Client: The target is DNA primase from Gammaproteobacteria, the enzyme that makes RNA primers for replication. The site is a set of short strands and their neighbouring loops.

Target sequence: MAGRIPRVFINDLLARTDIVDLIDARVKLKKQGKNFHACCPFHNEKTPSFTVNGEKQFYHCFGCGAHGNAIDFLMNYDKLEFVETVEELAAMHNLEVPFKQAAAPARSSAIRGKRFIS

Starting antibody Fv: VH: QVQLQQSGAEVMKPGASVKISCKGTGYTDTSLNFEWVKQRPGHGLERIGEIAPLIDVTNYNEKFRGKATFTADKSSKTAYMQLSSLTSEDSAVYYCARGVKRKPGFSYWGQGTSVTVSS VL: DVLMTQTPLSLPVSLGDQASISCRSSQSLLDSKRGNMGEWYLQKPGQSPKLLIYKASNRFSGVPDRFSGSGSGTDFTLKISRVEAEDLGVYYCFQGLNENTTFGGGTKLEIK

The predicted pose of the binder on its target:
């Protein structure tokens, strides 16, 4: 399923998404210089080690090594699969996911895990 | 094969600065951190800090704040550590290591760079 | 910072012996999401350190099964079931709990 979404669409969603706003809605961020900081949502700590950079649109945690872009954050924080995450981001921007046409099906949809039964 | 190749040994005068390089080969993931470790004879291993090239941020052991400065070039997979205002206390072998605490399959160490500070 | 105290400082053995090295941390390394954030490294003479054990008990790729790690919280142990000549060197415990990671003082495994 993931390979059926055009990469250009994924890049467009990321470009439309501000990772700072996305994360701040879930984990309250505090701006310090060019970066934003919080205690990491992916491990236990009392001293902030979670950093979000708005220019690069990535997060990183020195405490546990968690890192990624907005899609990575949603997958890990909201515990979503990749396609679900892309669909959620698309919905936030009032877009529909343009799935690529799959190669012609090898069998009819009437066969579900068995060769001869529908 | 993942390999970390460090620059060669340095003999330096007190008060000078030195820059050590660490080039990684044999991997494609540029999101991994470079960690720097000091080893003086009889003192074991001491963490200096790390750089996260993905987000261009650094984390220093407080003992080395102002002494060490990290930079990195993601495109060449090369990290650098500069040591300033050298004293005899800075004479040591310096290692770079690459890998992350959450992904131990990439825990590799460079061969070490000897820095000798003598008048 | 989390202080990592290793014992013994020196461990003389004969080849084929079992060896046991202890590490005590000044605070718990147990994280409710990640487990025990203790690690073990070996530095053989003239070589760089190498990772042996991560998360207290998991062997890193290529590490022989005669190495085992155990422990939880503040007390951790590395055991070598049958010491071989290539196992000689200095062993370091390490905590990866937070960004201020630290090494233990080291234990030299040597032939008596």
């Amino acid at each position: 399923m993931a390979g059926r979404i055009p990469r250009v669409f994924i890049n467009d969603l990321l470009a439309r998404t501000d990772i700072v706003d996305l994360i701040d809605a879930r984990v309250k961020l505090k701006k310090q210089g060019k970066n934003f900081h919080a205690c990491c949502p992916f491990h236990n700590e009392k001293t902030p080690s979670f950093t979000v950079n708005g220019e690069k649109q990535f997060y990183h945690c020195f405490g546990c090594g968690a890192h990624g872009n907005a899609i990575d954050f949603l997958m890990n924080y909201d515990k979503l699969e990749f396609v679900e995450t892309v669909e959620e981001l698309a919905a936030m921007h009032n877009l529909e996911v343009p799935f690529k046409q799959a190669a012609a099906p090898a069998r009819s949809s009437a066969i579900r895990g068995k060769r001869f039964i529908s | 094969q993942v390999q970390l190749q460090q620059s060669g040994a340095e003999v330096m005068k007190p008060g000078a600065s030195v820059k050590i390089s660490c080039k990684g080969t044999g991997y494609t993931d540029t999101s991994l951190n470079f960690e720097w470790v000091k080893q003086r004879p009889g003192h074991g291993l001491e963490r200096i800090g790390e750089i996260a090239p993905l987000i261009d941020v650094t984390n220093y052991n407080e003992k080395f704040r102002g002494k060490a400065t990290f930079t990195a070039d993601k495109s060449s997979k090369t990290a650098y550590m500069q040591l300033s205002s050298l004293t005899s206390e800075d004479s040591a072998v310096y290692y770079c290591a690459r890998g992350v605490k959450r992904k131990p399959g990439f825990s590799y160490w460079g061969q070490g760079t000897s820095v000798t500070v003598s008048s | 910072d989390v202080l990592m105290t290793q014992t013994p400082l020196s461990l003389p053995v004969s080849l084929g012996d079992q060896a046991s090295i202890s590490c005590r941390s000044s605070q718990s390394l147990l994280d409710s999401k990640r487990g025990n954030m203790g690690e073990w490294y070996l530095q053989k003479p003239g070589q760089s350190p190498k990772l042996l054990i991560y998360k207290a008990s998991n062997r890193f790729s290529g590490v022989p099964d005669r190495f085992s790690g155990s422990g939880s919280g503040t007390d951790f142990t590395l055991k070598i079931s049958r010491v071989e000549a290539e196992d000689l060197g200095v062993y370091y415990c390490f905590q990866g709990l937070n960004e201020n990671t630290t090494f233990g003082g080291g234990t030299k495994l040597e032939i008596k």

How do they meet?

Consultant: All structures and binding outcomes here are computed, not measured. Numbering is sequential along each chain; HC and LC mark the antibody's heavy and light chains, and unmarked residues belong to the target. Initially, CDR-H2 lies against strand residues including F58 and H60 and against the loop residue F62, while CDR-L1 meets the loop from P41 to N44.

Client: What does HC N59V do?

Consultant: The modelled interface deteriorates, so the starting design remains the current lead. HC N59, in CDR-H2, rests against F62, and with valine the antibody has no reliable placement. A branched, nonpolar side chain may fit this spot less well than the amide.

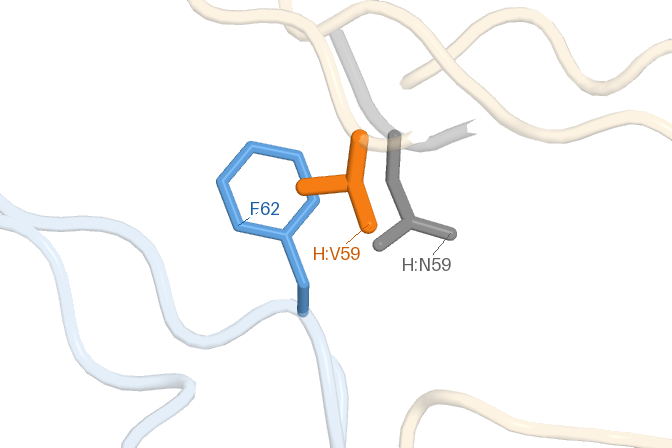
HC N59V is shown beside target F62, with the old side chain gray, the new one orange and the target blue. These views use one predicted model apiece and draw its polar contacts as dashes; the text counts only contacts that most of the models share.

Client: And HC L54M+I55V?

Consultant: The modelled interface deteriorates, and neither is kept. In CDR-H2, HC L54 touches F58 and H67, whereas methionine retains only F58. The shorter HC V55 gives up T51 and V52 but gains F58 and a backbone hydrogen bond to N53. New polar links to K56 also appear, so the lost packing may outweigh these gains, though neither substitution can be singled out.

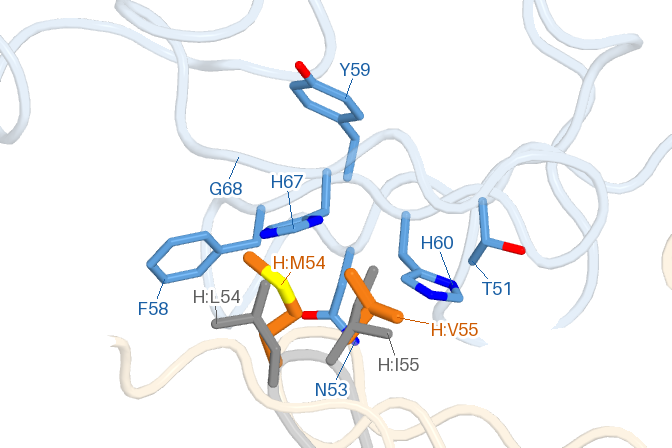
HC L54M+I55V is shown with target T51, N53, F58, Y59, H60 and H67.

Client: How about HC T58S + LC L97I?

Consultant: The modelled interface improves, making this design the current lead. HC position 58 only grazes F62 before and after. In CDR-L3, LC I97 keeps a faint contact with G63 and drops the one with H43, while elsewhere HC S31 loses its packing against H67. These contacts do not explain the gain.

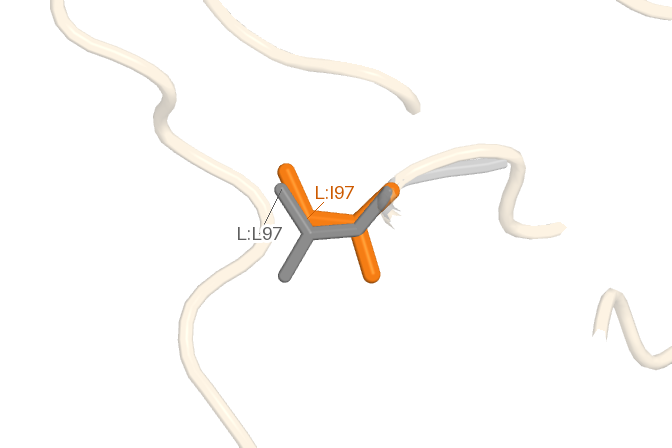
LC L97I is shown with no target residue near enough to draw.

Client: What happens with HC N33A + LC E99K?

Consultant: The modelled interface deteriorates sharply, and the pair is dropped. HC N33 in CDR-H1 hydrogen-bonds to H60, and LC E99 in CDR-L3 lies against F62. Alanine cannot make that side-chain bond, and lysine reverses a charge. Either could matter, but the design yields no dependable pose.

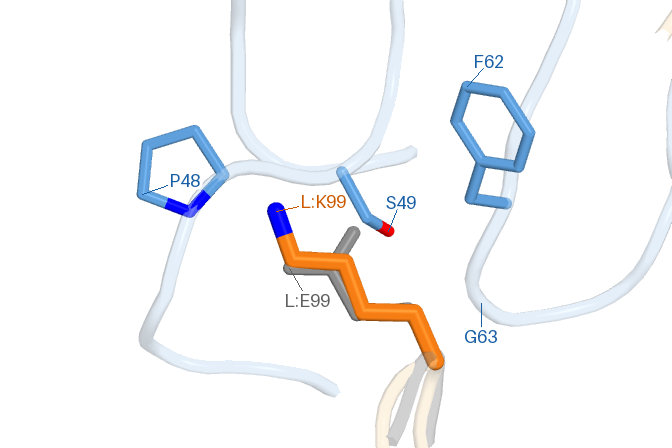
LC E99K is laid onto the earlier design's pose, near target P48, S49, F62 and G63.

Client: What about LC K33N?

Consultant: Here the modelled interface deteriorates greatly, so the lysine stays. LC K33, in CDR-L1, hydrogen-bonds to the P41 backbone, and the asparagine design cannot be placed with confidence. That leaves open whether the cause is losing lysine or introducing asparagine, which might alter the loop's shape.

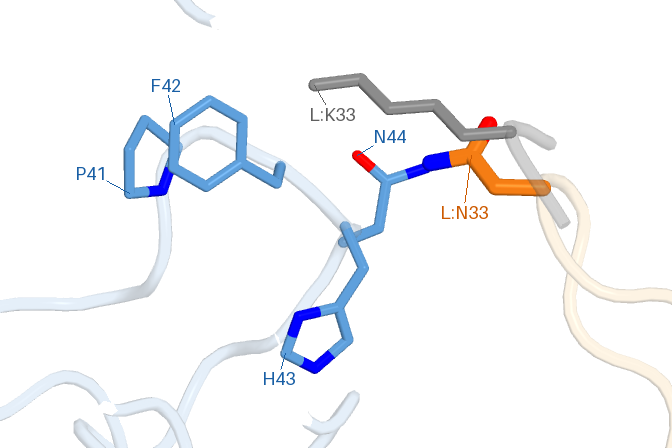
LC K33N is shown beside target P41, F42, H43 and N44.

Client: How does HC L32I + LC R34G fare?

Consultant: The modelled interface deteriorates steeply, and the current lead stands. HC L32 in CDR-H1 merely brushes H67, while LC R34 in CDR-L1 rests on H43 and C64. No trustworthy pose emerges afterwards. Glycine removes that side chain and may loosen the loop, but its effect is not isolated.

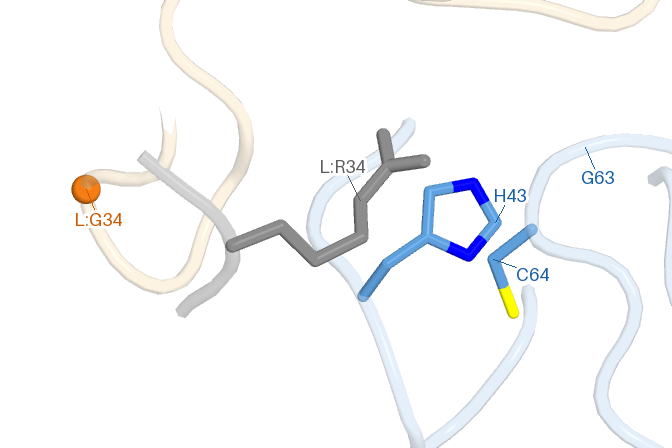
LC R34G is overlaid on the earlier design's pose, with target H43, G63 and C64.

Client: And HC K101Y?

Consultant: The modelled interface is essentially unchanged, and the substitution is not carried forward. This CDR-H3 lysine skims F62, whereas tyrosine settles against H67. The new aromatic contact apparently brings no net benefit.

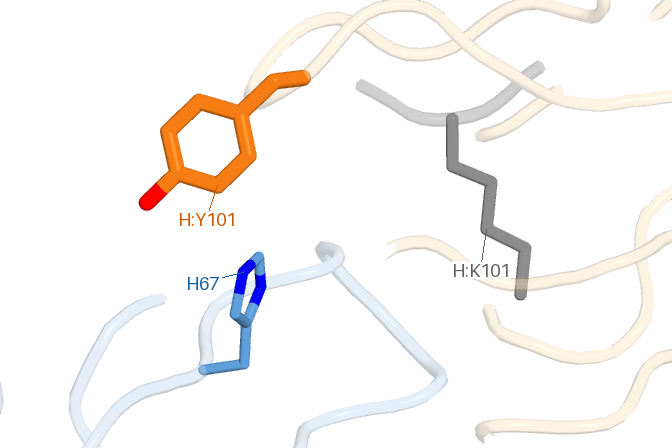
HC K101Y is shown near target H67, with the old binder laid onto the new pose.

Client: What comes of HC V57A+R102K?

Consultant: The modelled interface improves, and both enter the current lead. HC A57 still meets F62. In CDR-H3, HC R102 has only marginal contact with G65 and H67 by this stage, and lysine has no lasting partner. Elsewhere, the backbones of HC P53 and HC I55 gain hydrogen bonds to K56 and N53 respectively, and HC I55 gains packing against Y59. Together, the smaller side chains may let CDR-H2 sit more snugly.

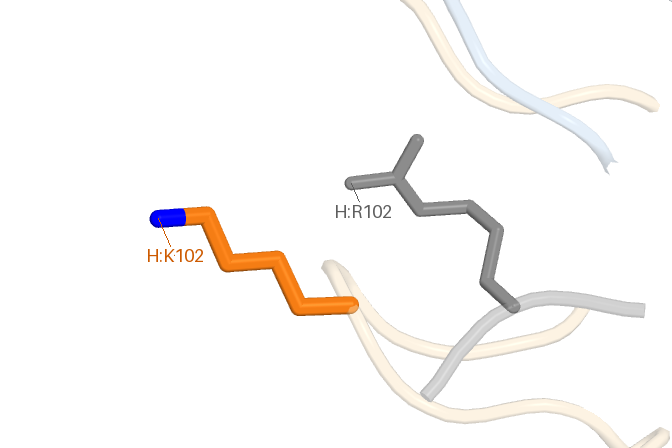
HC R102K is shown with the old binder laid onto the new pose and no target residue close enough to draw.

Client: What about HC A52S+D56W?

Consultant: With these CDR-H2 substitutions the modelled interface deteriorates severely, and both are discarded. HC A52 nestles against H60 and F62, while HC D56 touches K56 and forms a salt bridge with K34. The new design has no reliable pose. Serine adds polarity to a packed spot, and tryptophan replaces a complementary charge with bulk; either may be responsible.

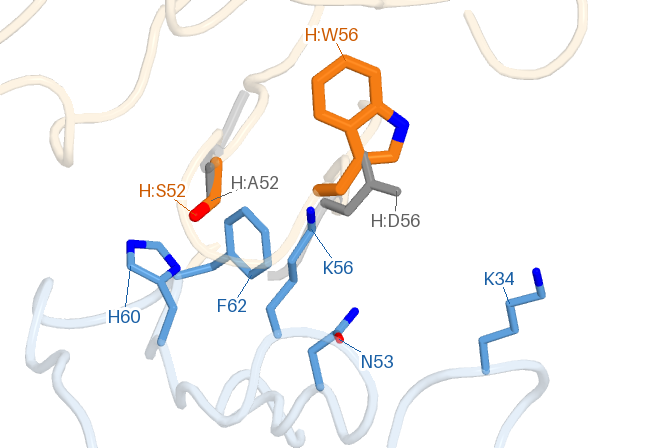
HC A52S+D56W is shown with target K34, N53, K56, H60 and F62.

Client: And LC T101K?

Consultant: The modelled interface improves, so this becomes the current lead. The CDR-L3 threonine has no persistent target contact, but lysine hydrogen-bonds to the F62 backbone, plausibly thanks to its longer reach. Meanwhile, HC D56 switches its salt bridge from K34 to K56, and HC S31 loses its hydrogen bond to H67.

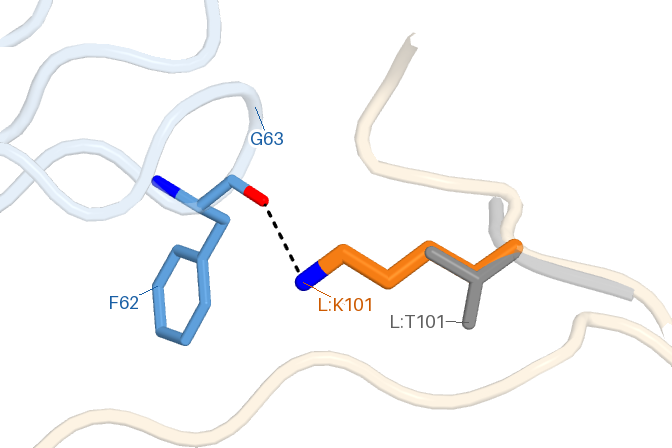
LC T101K is shown beside target F62 and G63.

Client: What does HC A52V + LC I97V do?

Consultant: The modelled interface deteriorates sharply, and neither is retained. Both positions keep their partners: H60 and F62 for HC V52, and faintly H43 and G63 for LC V97. However, HC N33 loses its hydrogen bond and packing with H60, and HC P53 its bond to K56. HC S31 now touches F58, and HC I55 touches K56. Extra bulk at HC position 52 may shift the heavy-chain loops, though the pair cannot establish that.

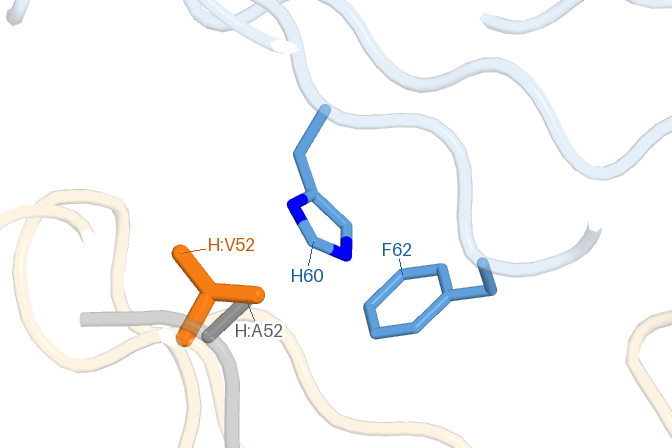
HC A52V is shown against target H60 and F62.

Client: How about LC K33S?

Consultant: The modelled interface holds about level, and the current lead stays. LC K33 now only skirts P41, F42 and H43. Serine keeps a light touch on F42, while LC R34 loses its packing with H43. Lysine therefore seems dispensable here, and the asparagine result may reflect that particular residue or the earlier design around it.

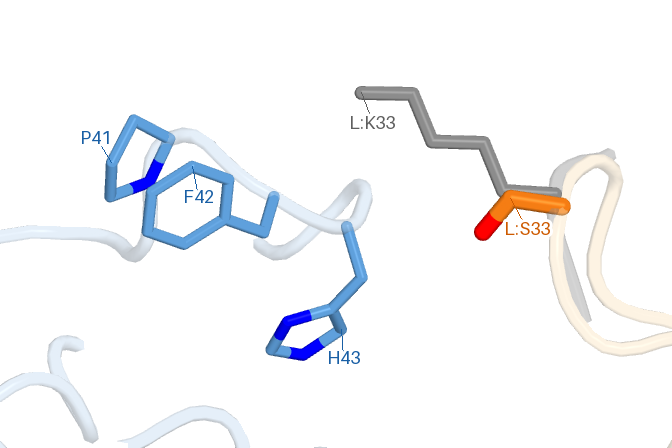
LC K33S is shown near target P41, F42 and H43.

Client: What happens with HC P53R+S58L?

Consultant: The modelled interface deteriorates greatly, so the pair is set aside. HC P53 bonds to K56 through its backbone, and HC S58 grazes F62; afterwards the antibody's placement is uncertain. Losing proline's rigidity, putting a positive charge near K56 or adding leucine's bulk could each unsettle CDR-H2.

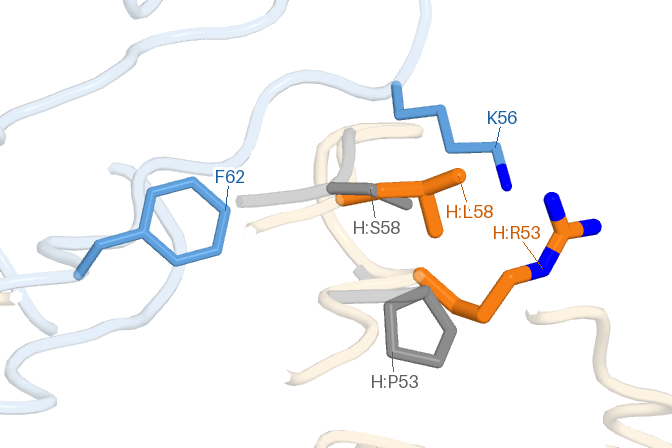
HC P53R+S58L is shown with target K56 and F62.

Client: And HC L54F?

Consultant: The modelled interface deteriorates steeply, and leucine stays. Like methionine earlier, phenylalanine keeps F58 but loses H67. The HC P53 bond to K56 and the HC I55 contact with F62 also go, although HC S31 regains its hydrogen bond to H67. Leucine's shape seems to matter more than hydrophobicity alone.

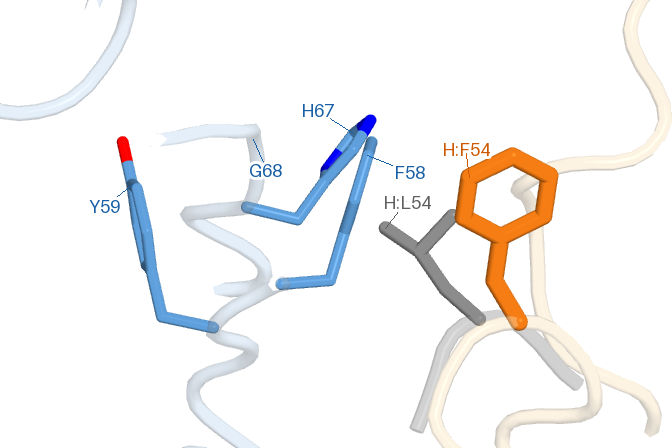
HC L54F is shown among target F58, Y59, H67 and G68.

Client: How does HC A52V + LC E99L fare?

Consultant: The modelled interface deteriorates severely, and neither is adopted. HC V52 still meets H60 and F62, while LC L99 keeps F62 but loses S49. Again, the hydrogen bonds from HC N33 to H60 and HC P53 to K56 vanish as HC S31 meets F58 and HC I55 meets K56. HC L54 also loses H67, and a new bond from LC K101 to the G63 backbone does not compensate. The recurring pattern suggests HC A52V, although it never appears alone.

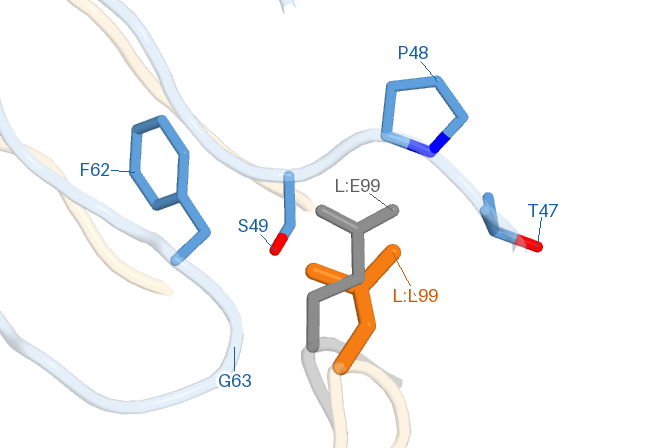
LC E99L is shown with target T47, P48, S49, F62 and G63.

Client: Which design is best overall?

Consultant: The one carrying HC V57A+T58S+R102K and LC L97I+T101K. Its modelled interface improves greatly over the start, and is predicted with moderate confidence.

Final sequence: VH: QVQLQQSGAEVMKPGASVKISCKGTGYTDTSLNFEWVKQRPGHGLERIGEIAPLIDASNYNEKFRGKATFTADKSSKTAYMQLSSLTSEDSAVYYCARGVKKKPGFSYWGQGTSVTVSS VL: DVLMTQTPLSLPVSLGDQASISCRSSQSLLDSKRGNMGEWYLQKPGQSPKLLIYKASNRFSGVPDRFSGSGSGTDFTLKISRVEAEDLGVYYCFQGINENKTFGGGTKLEIK

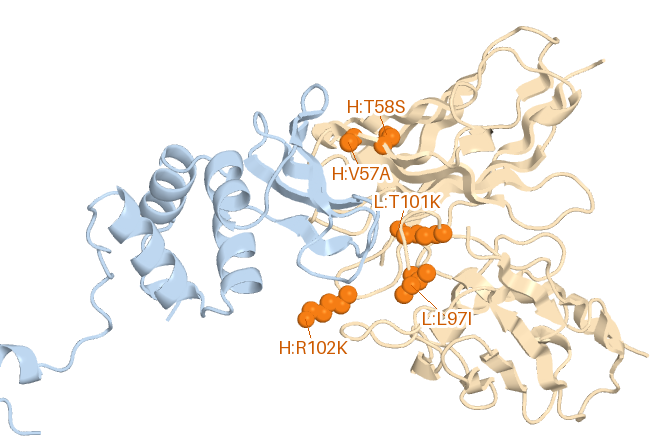
The whole final complex is shown with the target pale blue, the binder pale orange and side chains that differ from the start as orange spheres.

Client: So what does this target want from a binder?

Consultant: The predictions favor a close fit of CDR-H2 around F58, H60 and F62. That means small side chains at HC A52 and HC A57, leucine at HC position 54 spanning F58 and H67, and a branched hydrophobic HC I55 across the strands. HC E50, HC N59 and LC E99 also surround F62.

Around that core, they favor polar partners: the HC N33 amide for H60, acidic HC D56 for K56, and long, basic LC R34 and LC K101 for the backbones of G63 and F62 respectively. Only LC T101K shows a gain in isolation, and many other preferences are inferred from paired substitutions.

HC K101Y and LC K33S appear tolerated. The predictions disfavor HC N59V, HC L54F and LC K33N and, less certainly, enlarging HC A52, replacing HC P53 or LC E99, or stripping away those polar partners.